# Nanobody variants against a CpXC domain protein

The target is a CpXC domain-containing protein from Bacteroidia, and the sequence used may represent just one domain of it.

Target sequence: MRKLLCPQCKVPTLYVKNAQGERRSVYVTDDYRVVPRNEGESLEGFDLDTVYCMGCSWSGSPRRLVLR

The binder is a nanobody (VHH) that starts from this sequence: QVQLQESGGGTVQPGGSLKLSCSAAPERSITIINMGWFRQAPGQEREFVAGIFWDNGYTYYADSVKGRFTISRDNAMNAVYLQMNSVKAEDTAVYYCAAGTWSYVGGIGIFERYWGQGTQVTVSS

A model of the two together, with the target as the first chain:
């Protein structure tokens, strides 16, 4: 499984947000699954349709992430 | 909660070089994940330039500066540097140092980005 990358700066380190503003570190696999970066963490209640780049200011749908 | 101070801005001729510096003073409870540079030209939105992950030194760049700019760090000084080579008129902007941070408050993870005041870079013949 390969991690998809931010289209702008090409890092795989992303986060997602919930309605309370909590942020959770994730990565996205090449089949477009959003996965918690830290083992045991849940994504319940998080908006997985928008991911945020930890490397730069890009955000968007996981579908816009790139392989390289 | 993270104080950032930039320096090194100025006027440079097209094709020339300039080096920007930034030092960070994080509070004890805040973990710096990465540091980097963004820039903003008049009438435009702030855009990413270059970054470096603090733990492993991995560098990453916007396509527009790749091959011309080099980001580096000094862990002992909590400092990051941007070497700007082969500068173009399009590189004229205010350059902002940025630090991406992670913290936990009551078990809730918080990612925040802190910004310096900015330093002007002007590319003119």
């Amino acid at each position: 499984m390969r991690k998809l990358l931010c289209p702008q700066c090409k890092v795989p380190t992303l986060y997602v947000k919930n309605a309370q503003g909590e942020r959770r570190s994730v990565y996205v696999t090449d089949d477009y699954r959003v996965v918690p970066r830290n083992e045991g963490e849940s994504l319940e209640g998080f908006d997985l349709d928008t991911v945020y780049c930890m490397g730069c200011s890009w955000s968007g749908s996981p579908r816009r992430l790139v392989l390289r | 909660q993270v104080q950032l101070q930039e320096s090194g801005g100025g006027t440079v001729q097209p094709g020339g070089s300039l080096k920007l510096s930034c030092s960070a003073a994080p509070e004890r409870s805040i973990t710096i994940i990465n540091m980097g540079w963004f820039r903003q030209a008049p009438g435009q939105e702030r855009e990413f330039v270059a970054g470096i992950f603090w733990d492993n030194g991995y560098t990453y760049y916007a396509d527009s500066v790749k091959g011309r700019f080099t980001i580096s760090r000094d862990n002992a000084m909590n400092a990051v540097y941007l070497q700007m080579n082969s500068v173009k008129a399009e590189d004229t902007a205010v350059y902002y140092c940025a630090a991406g941070t992670w913290s936990y408050v009551g078990g809730i993870g918080i990612f925040e980005r802190y910004w310096g005041q900015g330093t002007q870079v002007t590319v003119s013949s």

The site on the target combines strand residues (Y15 and G21 through S25) with loop residues (C9, K10, V11, T13, Q20 and C53 through S57). Numbering runs sequentially along each chain and follows no antibody scheme. Every structure, gain and loss described here is a computational estimate, not a measurement.

Each variant carries one or more swaps in the binder and is compared with the baseline, the best design up to that point.

## 1. Y60N

What happens when Y60, in the binder's CDR2, becomes asparagine?

Y60N scores far below the baseline. The tyrosine rests against target C9, V11 and G55 and hydrogen-bonds to the G55 backbone. Asparagine can also form hydrogen bonds, but it is much shorter and has no ring, so it probably cannot fill either role. The variant has no reliable modelled pose, leaving its contacts unknown.

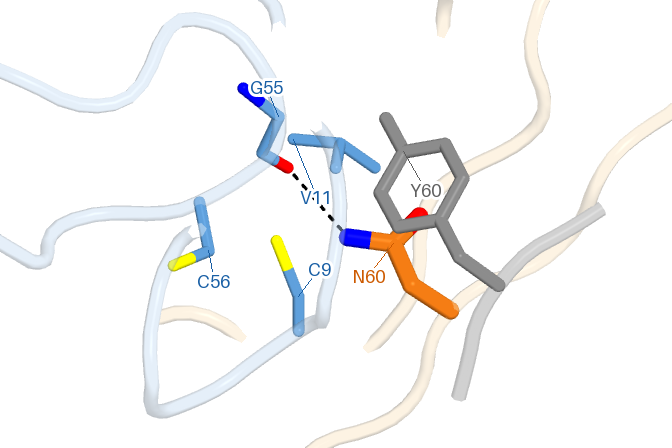
Y60N near target C9, V11, G55 and C56, with the old side chain in gray, the new one in orange and target residues in blue. Here and below, any dashes link polar atoms that lie close in one sampled model; a bond that most other predictions lack is treated as absent in the text.

## 2. G109N

How does the design respond to asparagine in place of G109 in CDR3?

Predicted binding is greatly reduced. G109 forms a backbone-to-backbone hydrogen bond with target R23, which asparagine could in principle keep. The variant cannot be placed with confidence, and the old contact alone does not explain the loss.

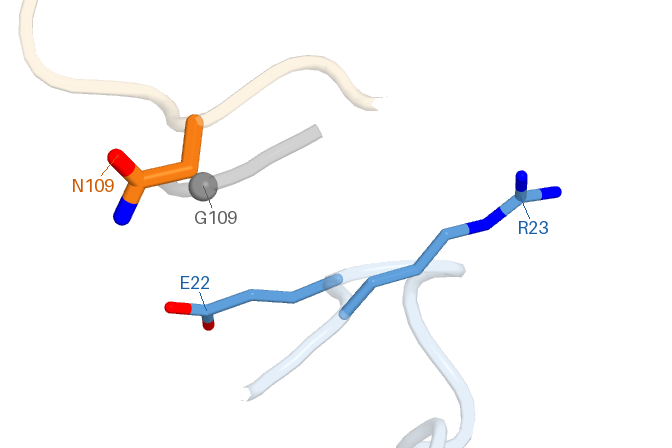
G109N overlaid on the baseline pose, beside target E22 and R23.

## 3. Y60L and R113K

What comes of pairing Y60L in CDR2 with R113K in CDR3?

Together they are predicted to weaken binding sharply. Leucine is hydrophobic but lacks the hydroxyl that tyrosine offers target G55. Lysine keeps the charge of R113 but changes the group that hydrogen-bonds to the backbone of target C56. No dependable pose emerges, and this variant alone cannot divide the blame.

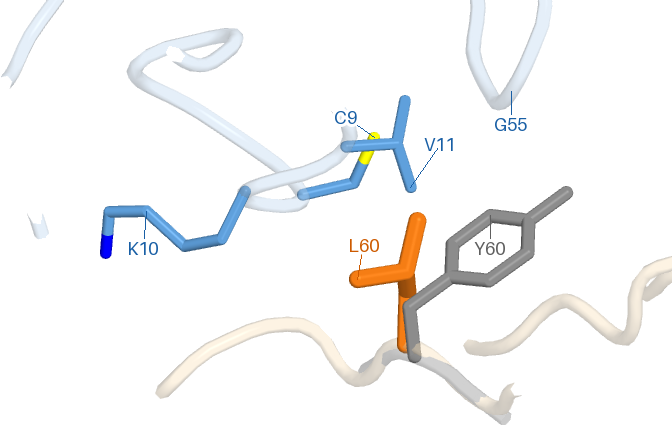
Y60L overlaid on the baseline pose, near target C9, K10, V11 and G55.

## 4. F111R

What is the effect of arginine at F111 in CDR3?

The variant scores well below the baseline, a large drop. F111 lies against target Y15, R23 and M54 and makes a backbone hydrogen bond with R23. Arginine would replace a nonpolar ring with a positive charge close to the target's own arginine. That mismatch is plausible, though there is no trustworthy pose to confirm it.

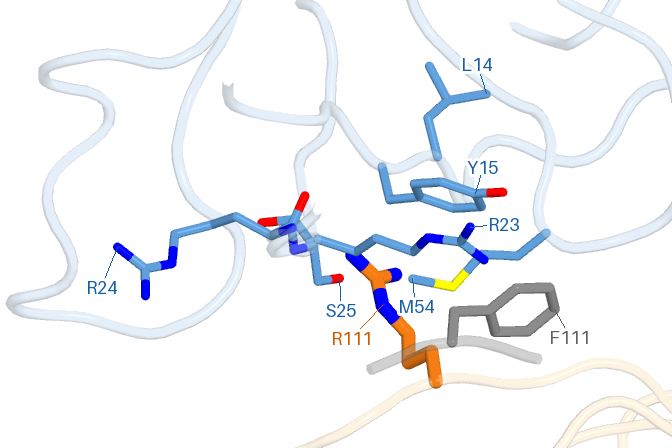
F111R overlaid on the baseline pose, among target residues including Y15, R23 and M54.

## 5. N34D and I108F

How do N34D in CDR1 and I108F in CDR3 fare together?

Predicted binding is much reduced, and the pose becomes uncertain. N34 hydrogen-bonds to the backbone of target M54, while I108 leans on target E22. Aspartate loses the amide's ability to donate a hydrogen bond, and phenylalanine adds bulk. Either swap could be responsible.

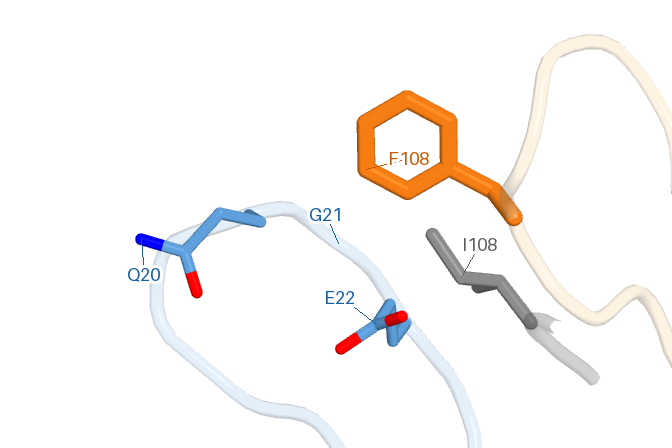
I108F beside target Q20, G21 and E22.

## 6. R113K

What does R113K do on its own?

It scores below the baseline, though less severely than when paired with Y60L. R113 hydrogen-bonds to the backbone of target C56, and the lysine variant has no convincing pose. Since both residues are positive, the reach and hydrogen-bonding geometry of arginine's guanidinium group probably matter beyond its charge.

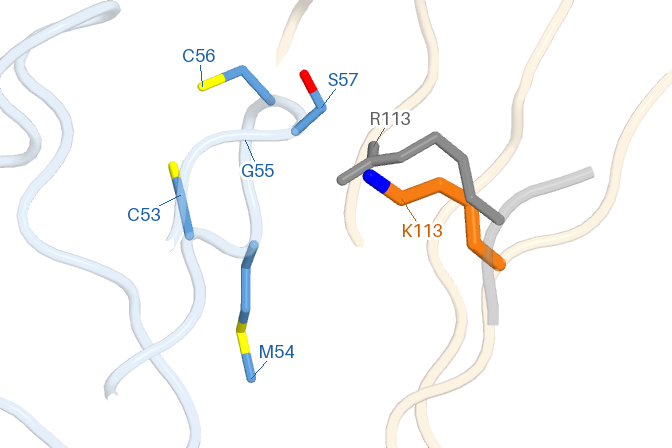
R113K beside the target loop from C53 to S57.

## 7. N34K

What follows when N34 in CDR1 becomes lysine?

N34K is predicted to weaken binding greatly. The short, neutral asparagine reaches the backbone of target M54. Lysine can donate hydrogen bonds too, but it may overshoot that partner and crowd a charge into the interface. Its actual placement is unresolved.

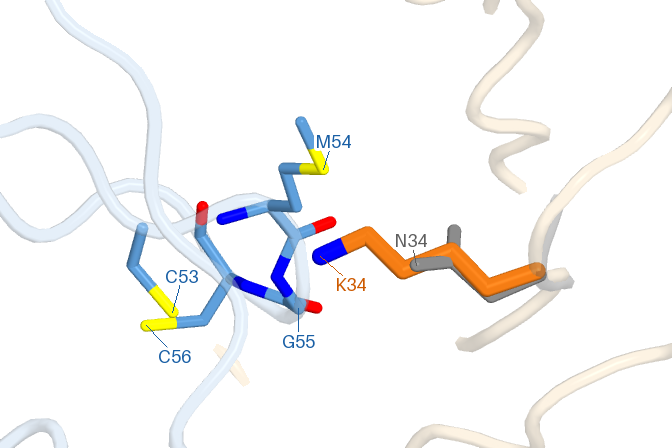
N34K overlaid on the baseline pose, near target C53, M54, G55 and C56.

## 8. G109I

How does isoleucine perform at G109 in CDR3?

This swap scores far below the baseline. With no reliable pose, it is unclear whether the backbone hydrogen bond to target R23 survives. Isoleucine branches close to the main chain and might strain the loop, but the contacts do not establish a cause.

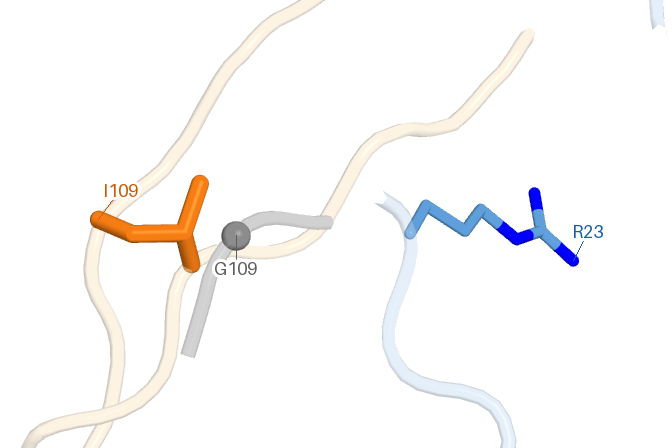
G109I overlaid on the baseline pose, next to target R23.

## 9. Y60T

What happens with threonine at Y60 in CDR2?

Predicted binding is heavily reduced, and no firm pose is found. Threonine retains a hydroxyl but holds it near the main chain. It is probably too short to reach the backbone of target G55 or to cover C9 and V11 as tyrosine does.

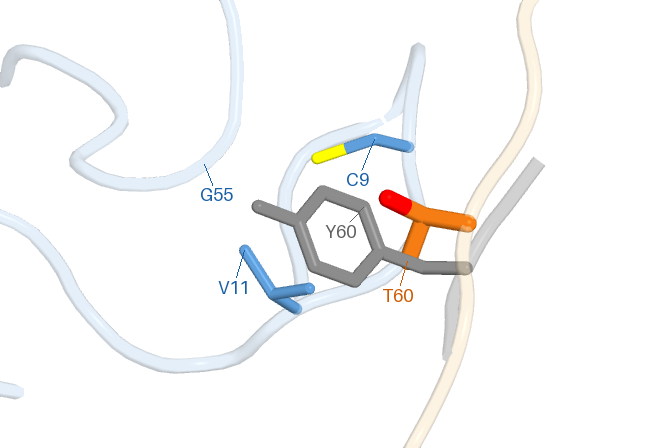
Y60T near target C9, V11 and G55.

## 10. I30S and G109W

What results from combining I30S in CDR1 with G109W in CDR3?

The pair is predicted to strengthen binding and becomes the new baseline. Position 30 has no steady contact with the target before or after. W109 keeps the backbone hydrogen bond to target R23, and neighbouring binder I108 now also touches target G21.

Position 109 can therefore hold a large side chain, at least alongside S30, so bulk alone is unlikely to explain the asparagine and isoleucine results. The CDR3 loop may settle more closely against the target, but neither swap is tested alone and the credit cannot be assigned.

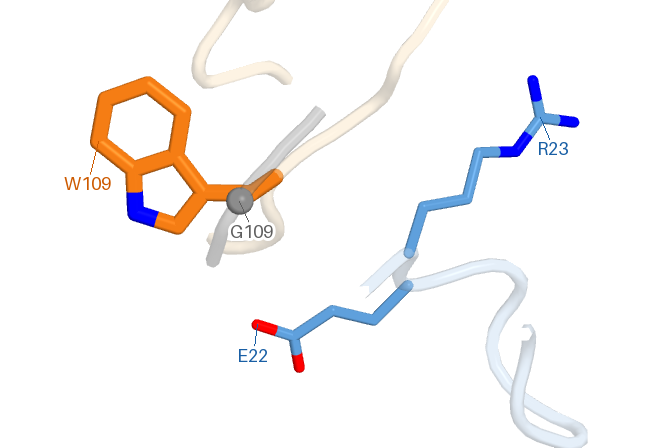
G109W beside target E22 and R23.

## 11. Y58F

What is the effect of changing Y58 in CDR2 to phenylalanine?

Y58F scores above the baseline and is carried forward with I30S and G109W. Both the old and new rings only graze target V11. Dropping the hydroxyl may suit that nonpolar neighbour, but the contacts show no change that accounts for the gain.

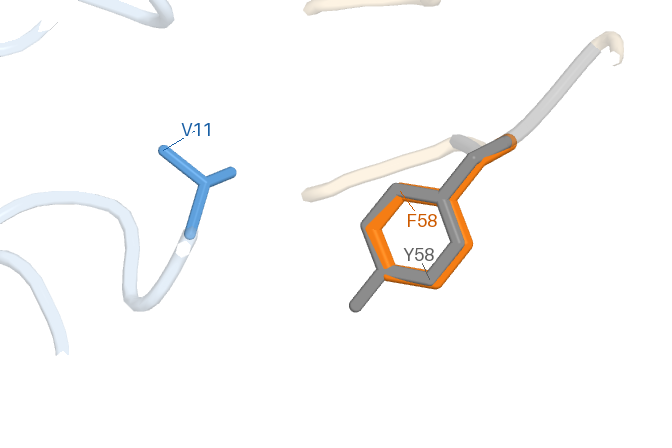
Y58F next to target V11.

## 12. Y60Q

How does glutamine fare at Y60 in CDR2?

It is predicted to weaken binding by a wide margin, and the binder cannot be reliably positioned. Glutamine reaches farther than asparagine and could offer target G55 a hydrogen bond. Yet its flexible, polar side chain is probably a poor substitute for a rigid ring against C9 and V11.

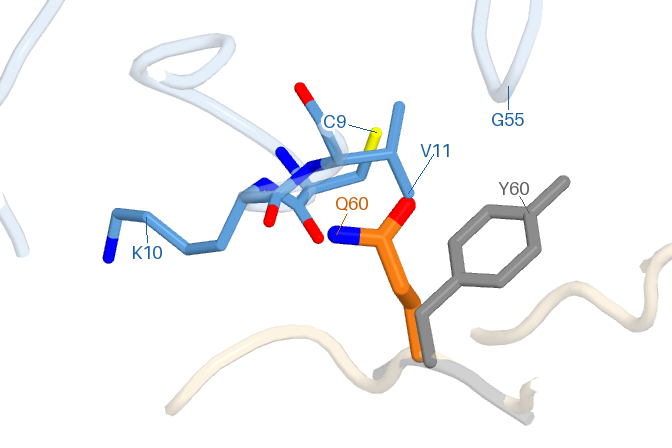
Y60Q overlaid on the baseline pose, near target C9, K10, V11 and G55.

## 13. N34F and F53G

What do N34F in CDR1 and F53G in CDR2 do together?

The variant scores far below the baseline and has no dependable pose. Phenylalanine at 34 cannot reproduce the side-chain hydrogen bond to the backbone of target M54. Glycine at 53 removes the ring that covers target V11 and T13. Both losses could matter, and their effects cannot be separated.

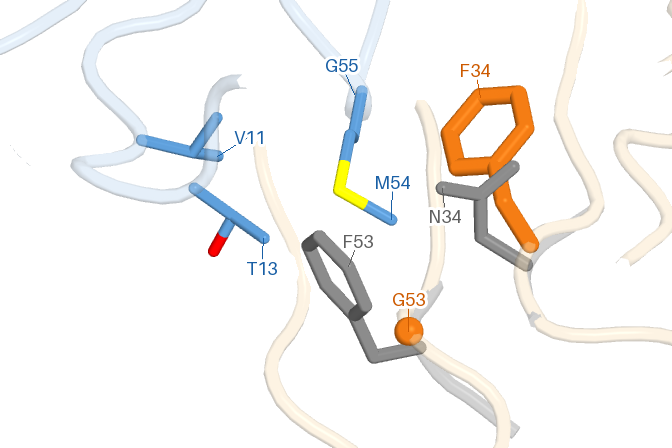
N34F and F53G overlaid on the baseline pose, near target V11, T13, M54 and G55.

## 14. R113Y

What happens when R113 in CDR3 becomes tyrosine?

Predicted binding is sharply reduced. In the current baseline, R113 hydrogen-bonds to the backbones of target M54 and C56 and also rests against C56. A tyrosine hydroxyl on a stiff ring is unlikely to bridge those groups as guanidinium can, although the new pose is too uncertain to inspect.

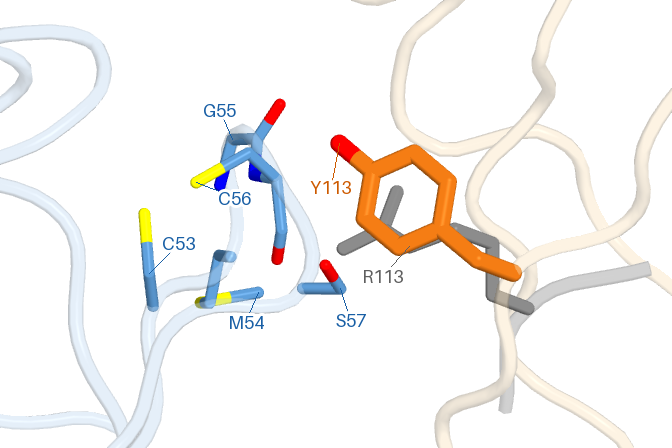
R113Y beside the target loop from C53 to S57.

## 15. Y60F

How does the design respond to phenylalanine at Y60 in CDR2?

Y60F is predicted to weaken binding greatly, leaving no credible pose. The ring that meets target C9, V11 and G55 remains, and only the hydroxyl is removed. This suggests that the hydrogen bond to the G55 backbone is central. The same chemical change is favorable at position 58, where tyrosine makes no such bond to the target.

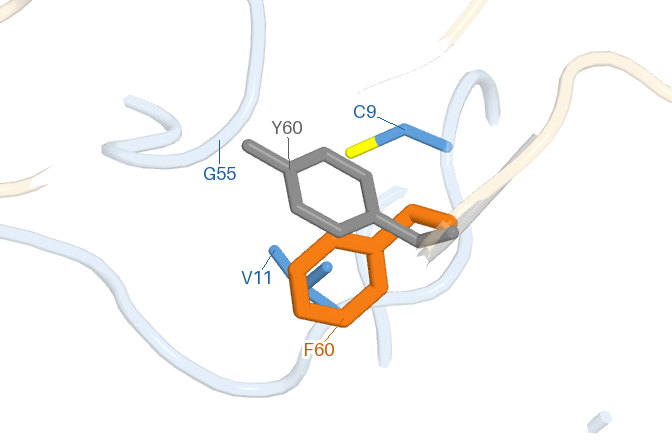
Y60F overlaid on the baseline pose, near target C9, V11 and G55.

## 16. Y60I

What does isoleucine do at Y60 in CDR2?

Y60I also scores far below the baseline, with its placement unresolved. Isoleucine might suit target V11 chemically, but it has neither tyrosine's reach nor a donor for G55. Taken together, the swaps here suggest that the position needs both the ring and its hydroxyl.

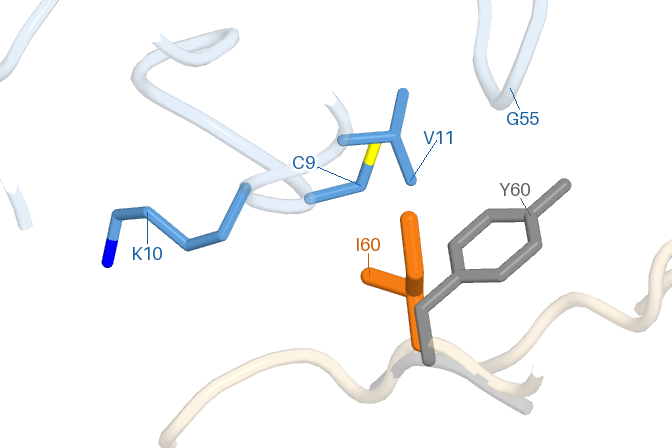
Y60I overlaid on the baseline pose, near target C9, K10, V11 and G55.

## 17. F111H and E112I

How do the adjacent CDR3 swaps F111H and E112I fare?

Predicted binding is greatly reduced, and no reliable pose remains. In this baseline, F111 sits against target Y15 and M54 and keeps its backbone hydrogen bond with R23, while E112 just brushes R23. Histidine brings a smaller, more polar ring, and isoleucine removes a negative charge near that arginine. Either change could contribute.

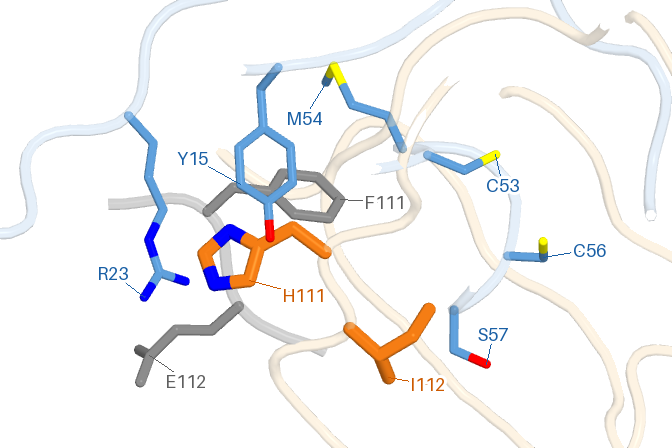
F111H and E112I overlaid on the baseline pose, among target residues including Y15, R23 and M54.

## 18. R113S

What is the result of serine at R113 in CDR3?

The variant falls far below the baseline in score and cannot be placed with confidence. Serine is probably too short to reach the backbones of target M54 and C56 or to lie against C56. Like the lysine and tyrosine results, this points to a need for arginine's length and hydrogen-bonding group together.

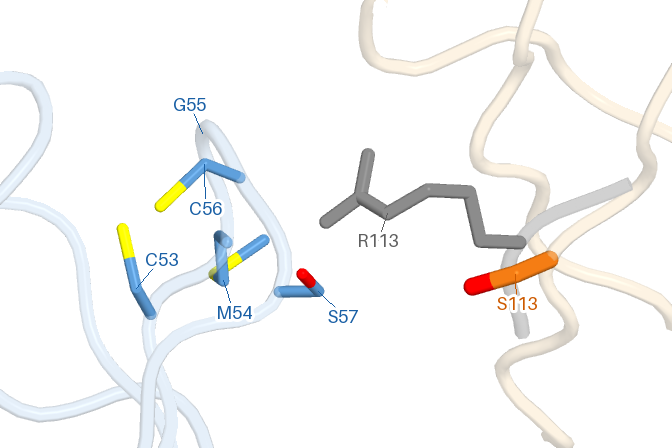
R113S overlaid on the baseline pose, beside the target loop from C53 to S57.

## 19. I33F

What happens when I33 in CDR1 becomes phenylalanine?

Predicted binding is improved, and the swap is kept. Isoleucine makes only glancing contact with target M54, whereas phenylalanine packs against both T13 and M54. Binder F111 also regains its packing against target R23. The larger ring probably fills spare room beside the methionine, adding nonpolar contact while neighbouring N34 keeps its hydrogen bond.

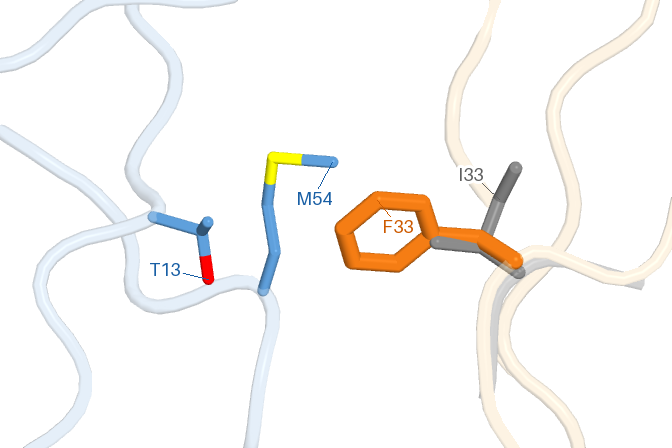
I33F beside target T13 and M54.

## What this target wants from a binder

The best design carries I30S, I33F, Y58F and G109W. It scores far above the starting design, and its interface is predicted with confidence.

Final sequence: QVQLQESGGGTVQPGGSLKLSCSAAPERSSTIFNMGWFRQAPGQEREFVAGIFWDNGFTYYADSVKGRFTISRDNAMNAVYLQMNSVKAEDTAVYYCAAGTWSYVGGIWIFERYWGQGTQVTVSS

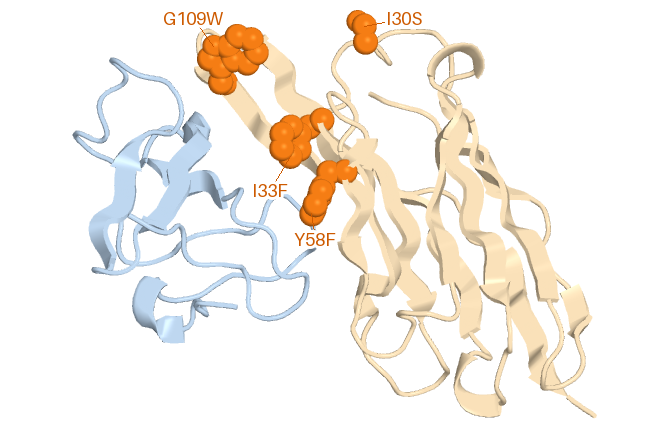
The final complex, with the target in pale blue, the binder in pale orange and the side chains that differ from the start as orange spheres.

The predictions favor precise hydrogen bonds to the backbone of the target's M54–C56 loop. The binder supplies them with a short amide at N34, a ring-mounted hydroxyl at Y60 and a guanidinium group at R113.

Around those bonds, the models favor aromatic packing. Binder F33 covers target T13 and M54, F53 covers V11 and T13, and F111 meets Y15, R23 and M54. Binder W102 lies along target R23 to S25 and M54, while framework F38 and F48 meet C56, though these three are never varied.

Along the target's strand, binder W109 and F111 make backbone hydrogen bonds with R23, and I108 and I110 add packing. Tryptophan at 109 is supported only in combination with S30. At the edge of the site, phenylalanine is preferred to tyrosine at binder position 58.

The predictions argue against replacing Y60 or R113, even with close relatives, against lysine at 34 or arginine at 111, and against asparagine or isoleucine at 109. They favor keeping the existing hydrogen bonds and adding nonpolar contact where the fit is loose.